The target is the RQC P-site tRNA stabilizing factor from Eubacteriales.

Target sequence: MRLDKYLKLTRIIKRRTVAKDASSNGIVSVNGKVAKPSTQIKIGDIIQVQFPQSSYKVKVVDIKEHLKKEEATLMYEVIE

Starting antibody Fv, numbered sequentially along each chain: VH: QVQLQQSGPELVKPGASVKMSCKASGYDFTYYEIGWVKQRTGQGLEWIGEINPYDDELYYNEKFKDKATLTADKSSNTAYMQLSSLTSEDSAVYFCARDPIIPLRRFDYWGQGTTVTVSS VL: DIELTQSPASLSASVGETVTITCRASGNIGKALAWYQQKQGKSPQLLVYKASYLADGVPSRFSGSGSGTQYSLKINSLQPEDFGSYYCQHESSDDIVTFGGGTKLEIK

Nothing here is measured: the structures are computed, and each mutation's effect is inferred from how a model rates the predicted interface.

## VH L104F

What happens when CDR-H3 trades a leucine for phenylalanine?

Result: VH L104F is expected to reduce affinity. In the starting design, our first baseline, the leucine rests against target Y56, Y76 and V78. The mutant cannot be placed reliably on the target, so we can only infer that a larger, stiffer ring fits poorly here.

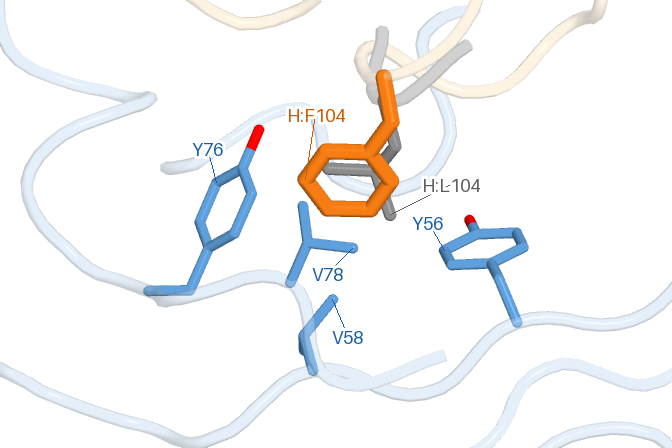
VH L104F with target Y56, V58, Y76 and V78; in the close-ups, the old side chain is gray, the new one orange and the target blue. In every panel, a dashed line is a polar contact in that particular model; a bond that most other predictions lack is treated as absent in the text.

## VH R105V

Can a small, uncharged valine replace the next residue in CDR-H3?

Result: VH R105V is a poorer predicted binder. The arginine has no consistent contact with the target, and the mutant's binding geometry is uncertain, so contacts do not explain the loss. A beta-branched residue may alter the shape of the loop.

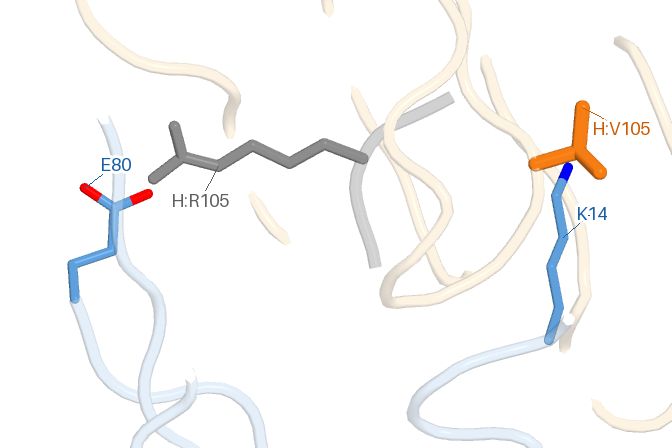
VH R105V laid onto the earlier design's pose, with target K14 and E80.

## VH I102V

Does it matter if this CDR-H3 isoleucine loses one carbon?

Result: VH I102V leaves predicted affinity about the same. Isoleucine touches target I12, I13 and Y56. Valine keeps I13 and Y56, and exchanges I12 for V49 and F51. This hydrophobic patch seems to accept either branched side chain, and the baseline keeps isoleucine.

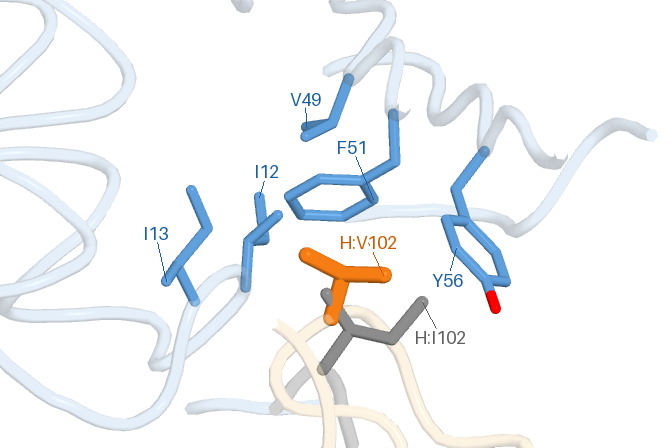
VH I102V with target I12, I13, V49, F51 and Y56.

## VH Y31V

How does CDR-H1 fare with valine in place of a tyrosine?

Result: Predicted affinity falls with VH Y31V. The tyrosine lies against target I27, F51 and P52, nonpolar partners that suit an aromatic ring. The model finds no dependable arrangement for the mutant, but valine is probably too short to cover the same surface.

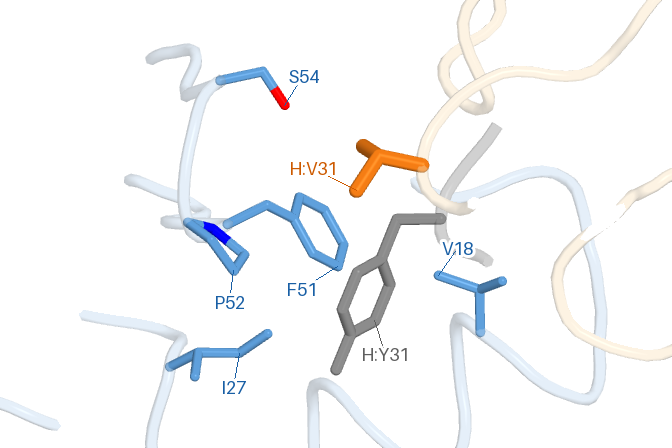
VH Y31V with target V18, I27, F51, P52 and S54.

## VH I101E

What does a negative charge do at this position in CDR-H3?

Result: VH I101E is expected to reduce affinity. The isoleucine nestles among target I13, K14, R15 and V18, and its backbone hydrogen-bonds to that of K14. Glutamate might seem a natural partner for the basic residues, yet the mutant has no convincing placement. The site likely needs nonpolar packing more than another charge.

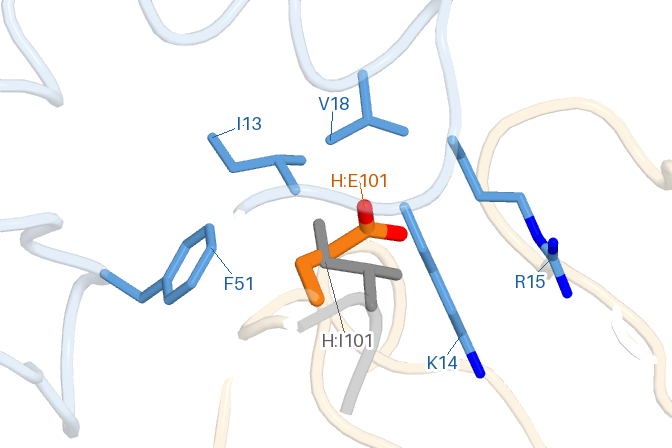
VH I101E laid onto the earlier design's pose, with target I13, K14, R15, V18 and F51.

## VL A32P

What follows from putting a proline into CDR-L1?

Result: VL A32P makes a poorer predicted binder. The alanine only grazes target T73, and where the mutant sits is unclear. With so little direct contact to lose, proline's constraint on the backbone is a plausible cause.

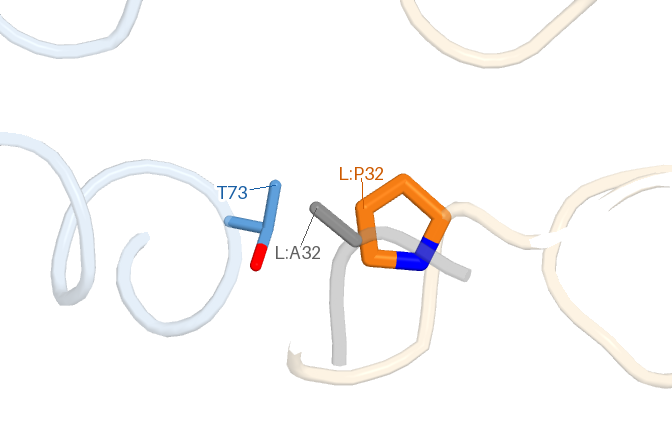
VL A32P with target T73.

## VH R106L

What if leucine replaces this CDR-H3 arginine?

Result: VH R106L is expected to reduce affinity sharply. The arginine sits close to target K14, so removing a like charge looks sensible, but the mutant no longer docks in a trustworthy way. The target contacts do not account for this. Arginine may support the loop or the acidic antibody residues around K14.

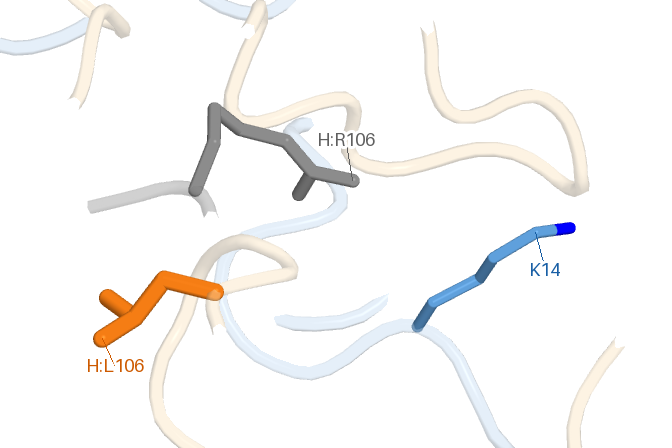
VH R106L with target K14.

## VL A32K

How does a long, flexible lysine do at the CDR-L1 alanine?

Result: VL A32K also lowers predicted affinity. Alanine's light touch on target T73 gives way to a complex too uncertain to interpret. Since proline and lysine both lose, the simplest inference is that this position prefers a small residue with an ordinary backbone.

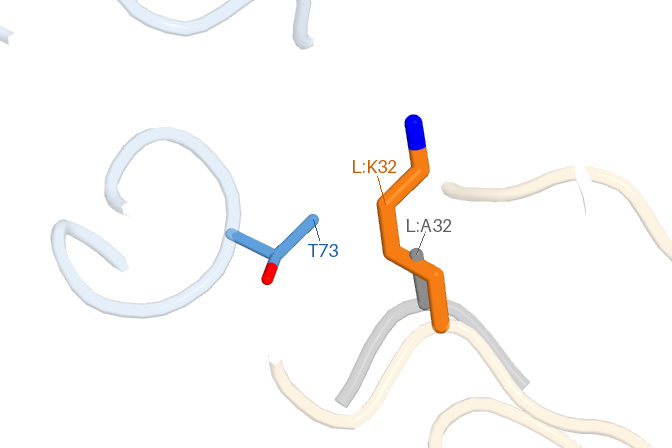
VL A32K with target T73.

## VH P103F

What happens when a proline in the middle of CDR-H3 becomes phenylalanine?

Result: VH P103F is expected to enhance affinity greatly, and it becomes the baseline. Proline touches only target I12. Phenylalanine keeps that contact, reaches V49, Y56, K57, V58 and Y76, and forms a backbone-to-backbone hydrogen bond with I12.

Other residues join in: VH Y32 now meets target F51 and hydrogen-bonds to Y56, while VH R105 leans against Y56. The likely explanation has two parts. The ring fills a largely hydrophobic pocket, and replacing proline provides a backbone NH that can donate a hydrogen bond.

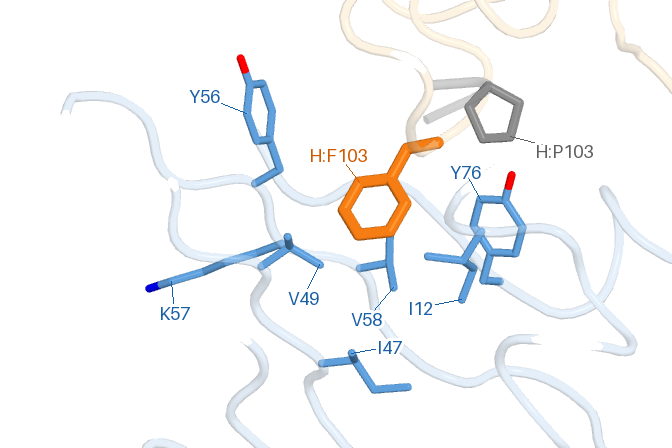
VH P103F with target I12, I47, V49, Y56, K57, V58 and Y76.

## VL L54V

Does shortening a leucine in CDR-L2 make a difference?

Result: Predicted affinity is essentially unchanged by VL L54V. Neither side chain engages the target consistently, which fits a neutral outcome. VH F103 loses its contact with target V49 at no evident cost. Leucine stays.

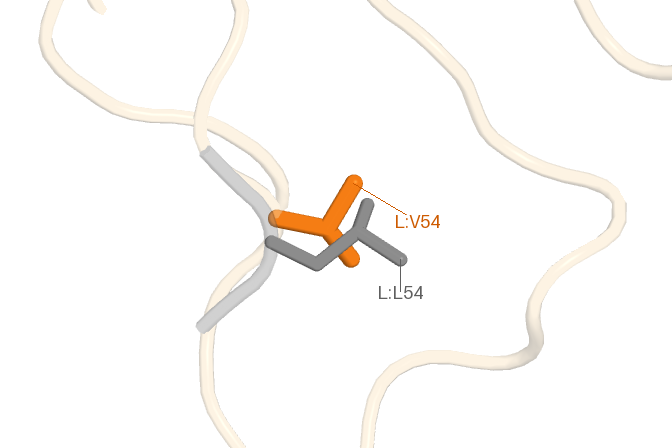
VL L54V, with no target residue close enough to be drawn.

## VH I101P

Can proline stand in for the CDR-H3 isoleucine at 101?

Result: VH I101P is a poorer predicted binder. The backbone hydrogen bond with target K14 survives, but packing against K14, R15 and V18 is replaced by a contact with F51. VH Y31 shifts from target P52 toward V18 and D21, and VH E50 loses its salt bridge to target R15. Together with the glutamate mutant, this suggests the site needs isoleucine's nonpolar reach as well as the backbone bond.

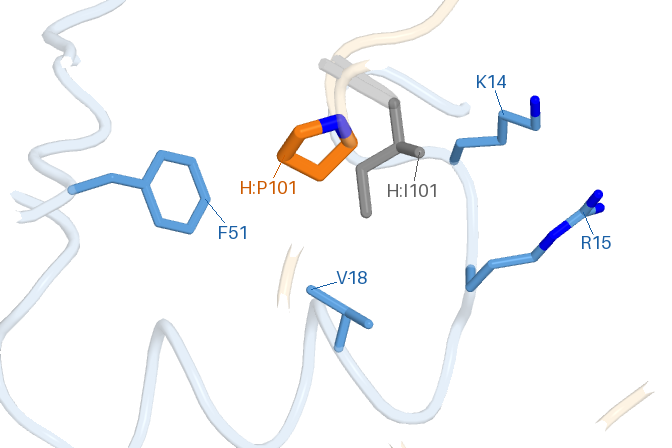
VH I101P with target K14, R15, V18 and F51.

## VL K31L

What comes of swapping a CDR-L1 lysine for leucine?

Result: VL K31L is expected to enhance affinity and is carried forward, alongside VH P103F, as the new baseline. Lysine touches target L74. Leucine lies against both T73 and L74, and its backbone takes over the hydrogen bond to T73 previously made by VL G30.

A branched hydrocarbon plausibly suits this helical patch better than a charged side chain. The gain comes even though VL K50 stops packing against target T73, VH F103 loses target V49, and VL D56 approaches the like charge of target E80.

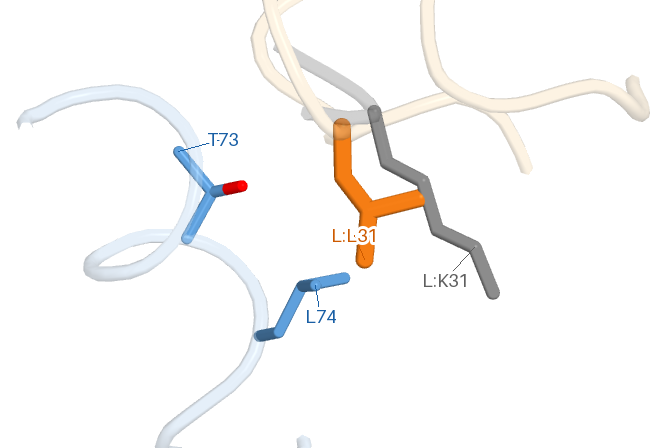
VL K31L with target T73 and L74.

## VH L104F on the current baseline

How does this CDR-H3 mutation behave with a phenylalanine next door at 103?

Result: VH L104F again reduces predicted affinity. In this baseline the leucine sits against target T73, whereas phenylalanine merely brushes Y76. VH F103 also loses target K57, and VH D28 loses target P52. The same outcome in two backgrounds suggests that the larger ring is an awkward fit.

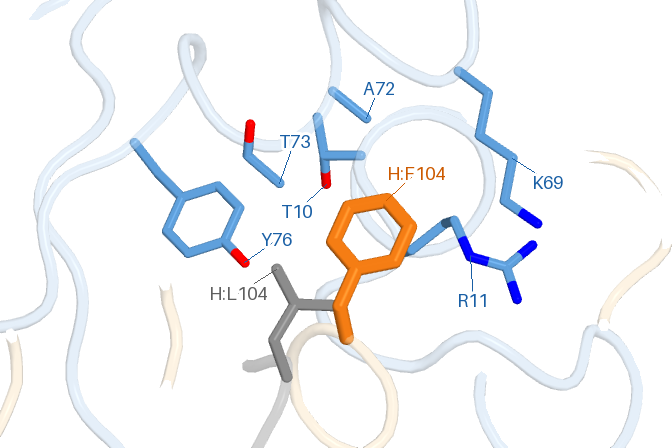
VH L104F with target T10, R11, K69, A72, T73 and Y76.

## VH N52D

What is the effect of turning a CDR-H2 asparagine into aspartate?

Result: VH N52D is a much poorer predicted binder. Asparagine lightly touches target R15 and V18. Aspartate grazes R15 and R16 without forming a salt bridge. Around it, VH E50 loses its salt bridge to target K14, VH Y54 its hydrogen bond to target D21, and VH E33 its packing against target R15. An extra charge near these glutamates may upset an already organized polar network.

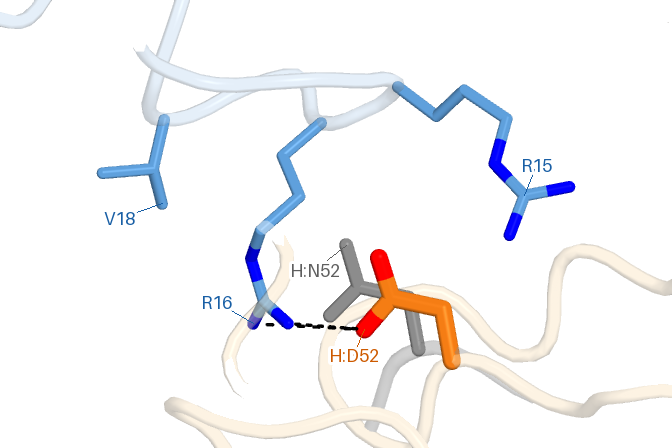
VH N52D with target R15, R16 and V18.

## VL L31P

What if the recently added CDR-L1 leucine becomes proline?

Result: Predicted affinity drops steeply with VL L31P. Proline still touches target T73 and L74, but the backbone hydrogen bond to T73 disappears. Unlike lysine or leucine, proline has no backbone NH to donate, and it also restricts the loop's shape. Either could explain why nonpolar contact alone falls short.

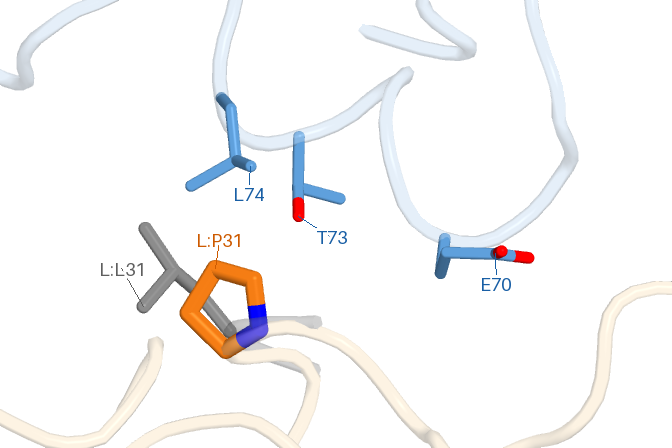
VL L31P with target E70, T73 and L74.

## VH P100S

How does CDR-H3 respond when its remaining proline becomes serine?

Result: VH P100S is expected to reduce affinity. Proline only skims target F51 and Y56, and serine skims Y56 alone. Larger changes appear elsewhere: VH D28 and Y31 leave target P52, VH Y31 moves toward target V18, D21 and A22, and VH E50 loses its salt bridge to target R15. This proline probably helps hold the loop in position.

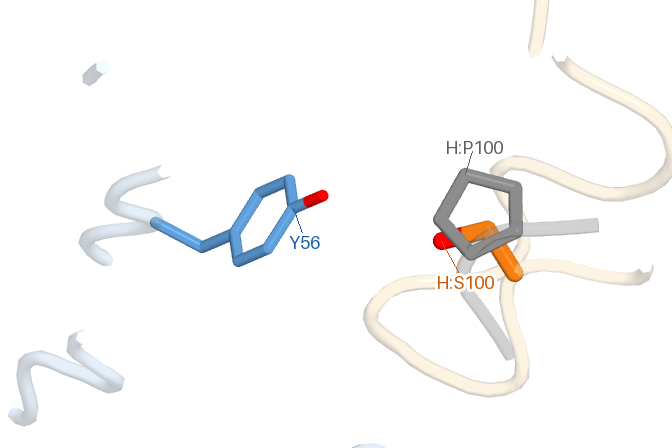
VH P100S with target Y56.

## VH Y31I

Can isoleucine, a little larger than valine, replace the CDR-H1 tyrosine?

Result: VH Y31I is a poorer predicted binder. Tyrosine spans target F51 and P52, while isoleucine reaches only F51. VH D28 loses its contact with target P52 as well. Both aliphatic replacements lose, which points to the value of a broad aromatic ring.

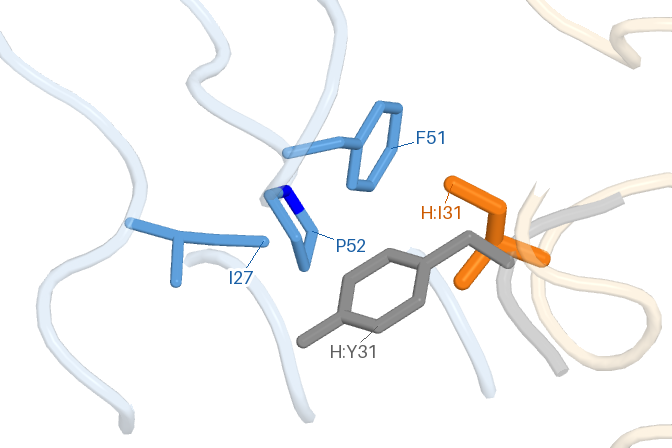
VH Y31I with target I27, F51 and P52.

## VL Y53F

What happens if a CDR-L2 tyrosine loses its hydroxyl?

Result: VL Y53F lowers predicted affinity. Both rings rest on target V78, but only tyrosine hydrogen-bonds to that residue's backbone. A new contact between VL K50 and target V78 does not compensate, so the hydroxyl appears to be useful.

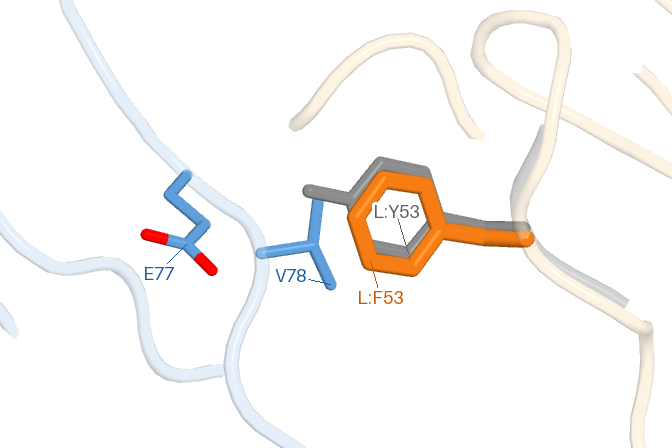
VL Y53F with target E77 and V78.

## The best design

The best design carries VH P103F and VL K31L. It is a far better predicted binder than the starting antibody, although the modelled interface is only moderately confident.

Final sequence: VH: QVQLQQSGPELVKPGASVKMSCKASGYDFTYYEIGWVKQRTGQGLEWIGEINPYDDELYYNEKFKDKATLTADKSSNTAYMQLSSLTSEDSAVYFCARDPIIFLRRFDYWGQGTTVTVSS VL: DIELTQSPASLSASVGETVTITCRASGNIGLALAWYQQKQGKSPQLLVYKASYLADGVPSRFSGSGSGTQYSLKINSLQPEDFGSYYCQHESSDDIVTFGGGTKLEIK

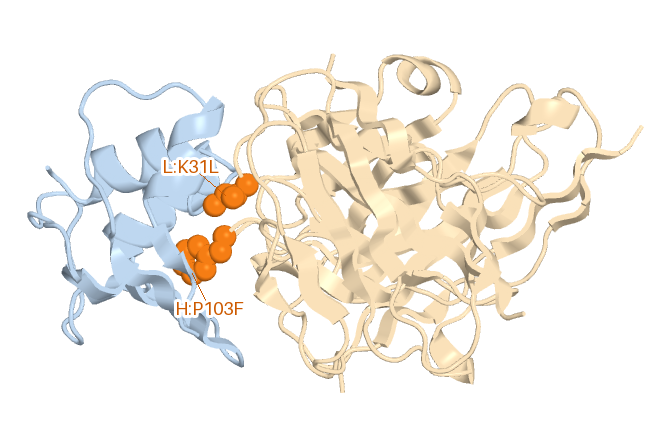
The whole final complex, with the target in pale blue, the antibody in pale orange and the side chains that differ from the start as orange spheres.

## What this target wants from a binder

The predictions favor a hydrophobic CDR-H3 core. That means isoleucine at VH 101 against target K14, R15 and V18, isoleucine or valine at VH 102, and leucine at VH 104. Above all, they favor phenylalanine at VH 103, among target I12, Y56, V58 and Y76 and with a backbone hydrogen bond to I12.

Around that core, they favor tyrosine at VH 31 over target F51 and P52, leucine at VL 31 against target T73 and L74, and tyrosine at VL 53 to hydrogen-bond with the backbone of target V78. In the final model, VH E33, E50 and D99 and VL E91 and D95 form salt bridges with the target's basic cluster of R11, K14 and R15, though none of these acids was mutated.

The predictions argue against adding further acids near that cluster at VH 52 or 101, and against proline at VH 101, VL 31 or VL 32. They also favor keeping VH P100, R105 and R106 and VL A32, whose importance is not obvious from their contacts with the target.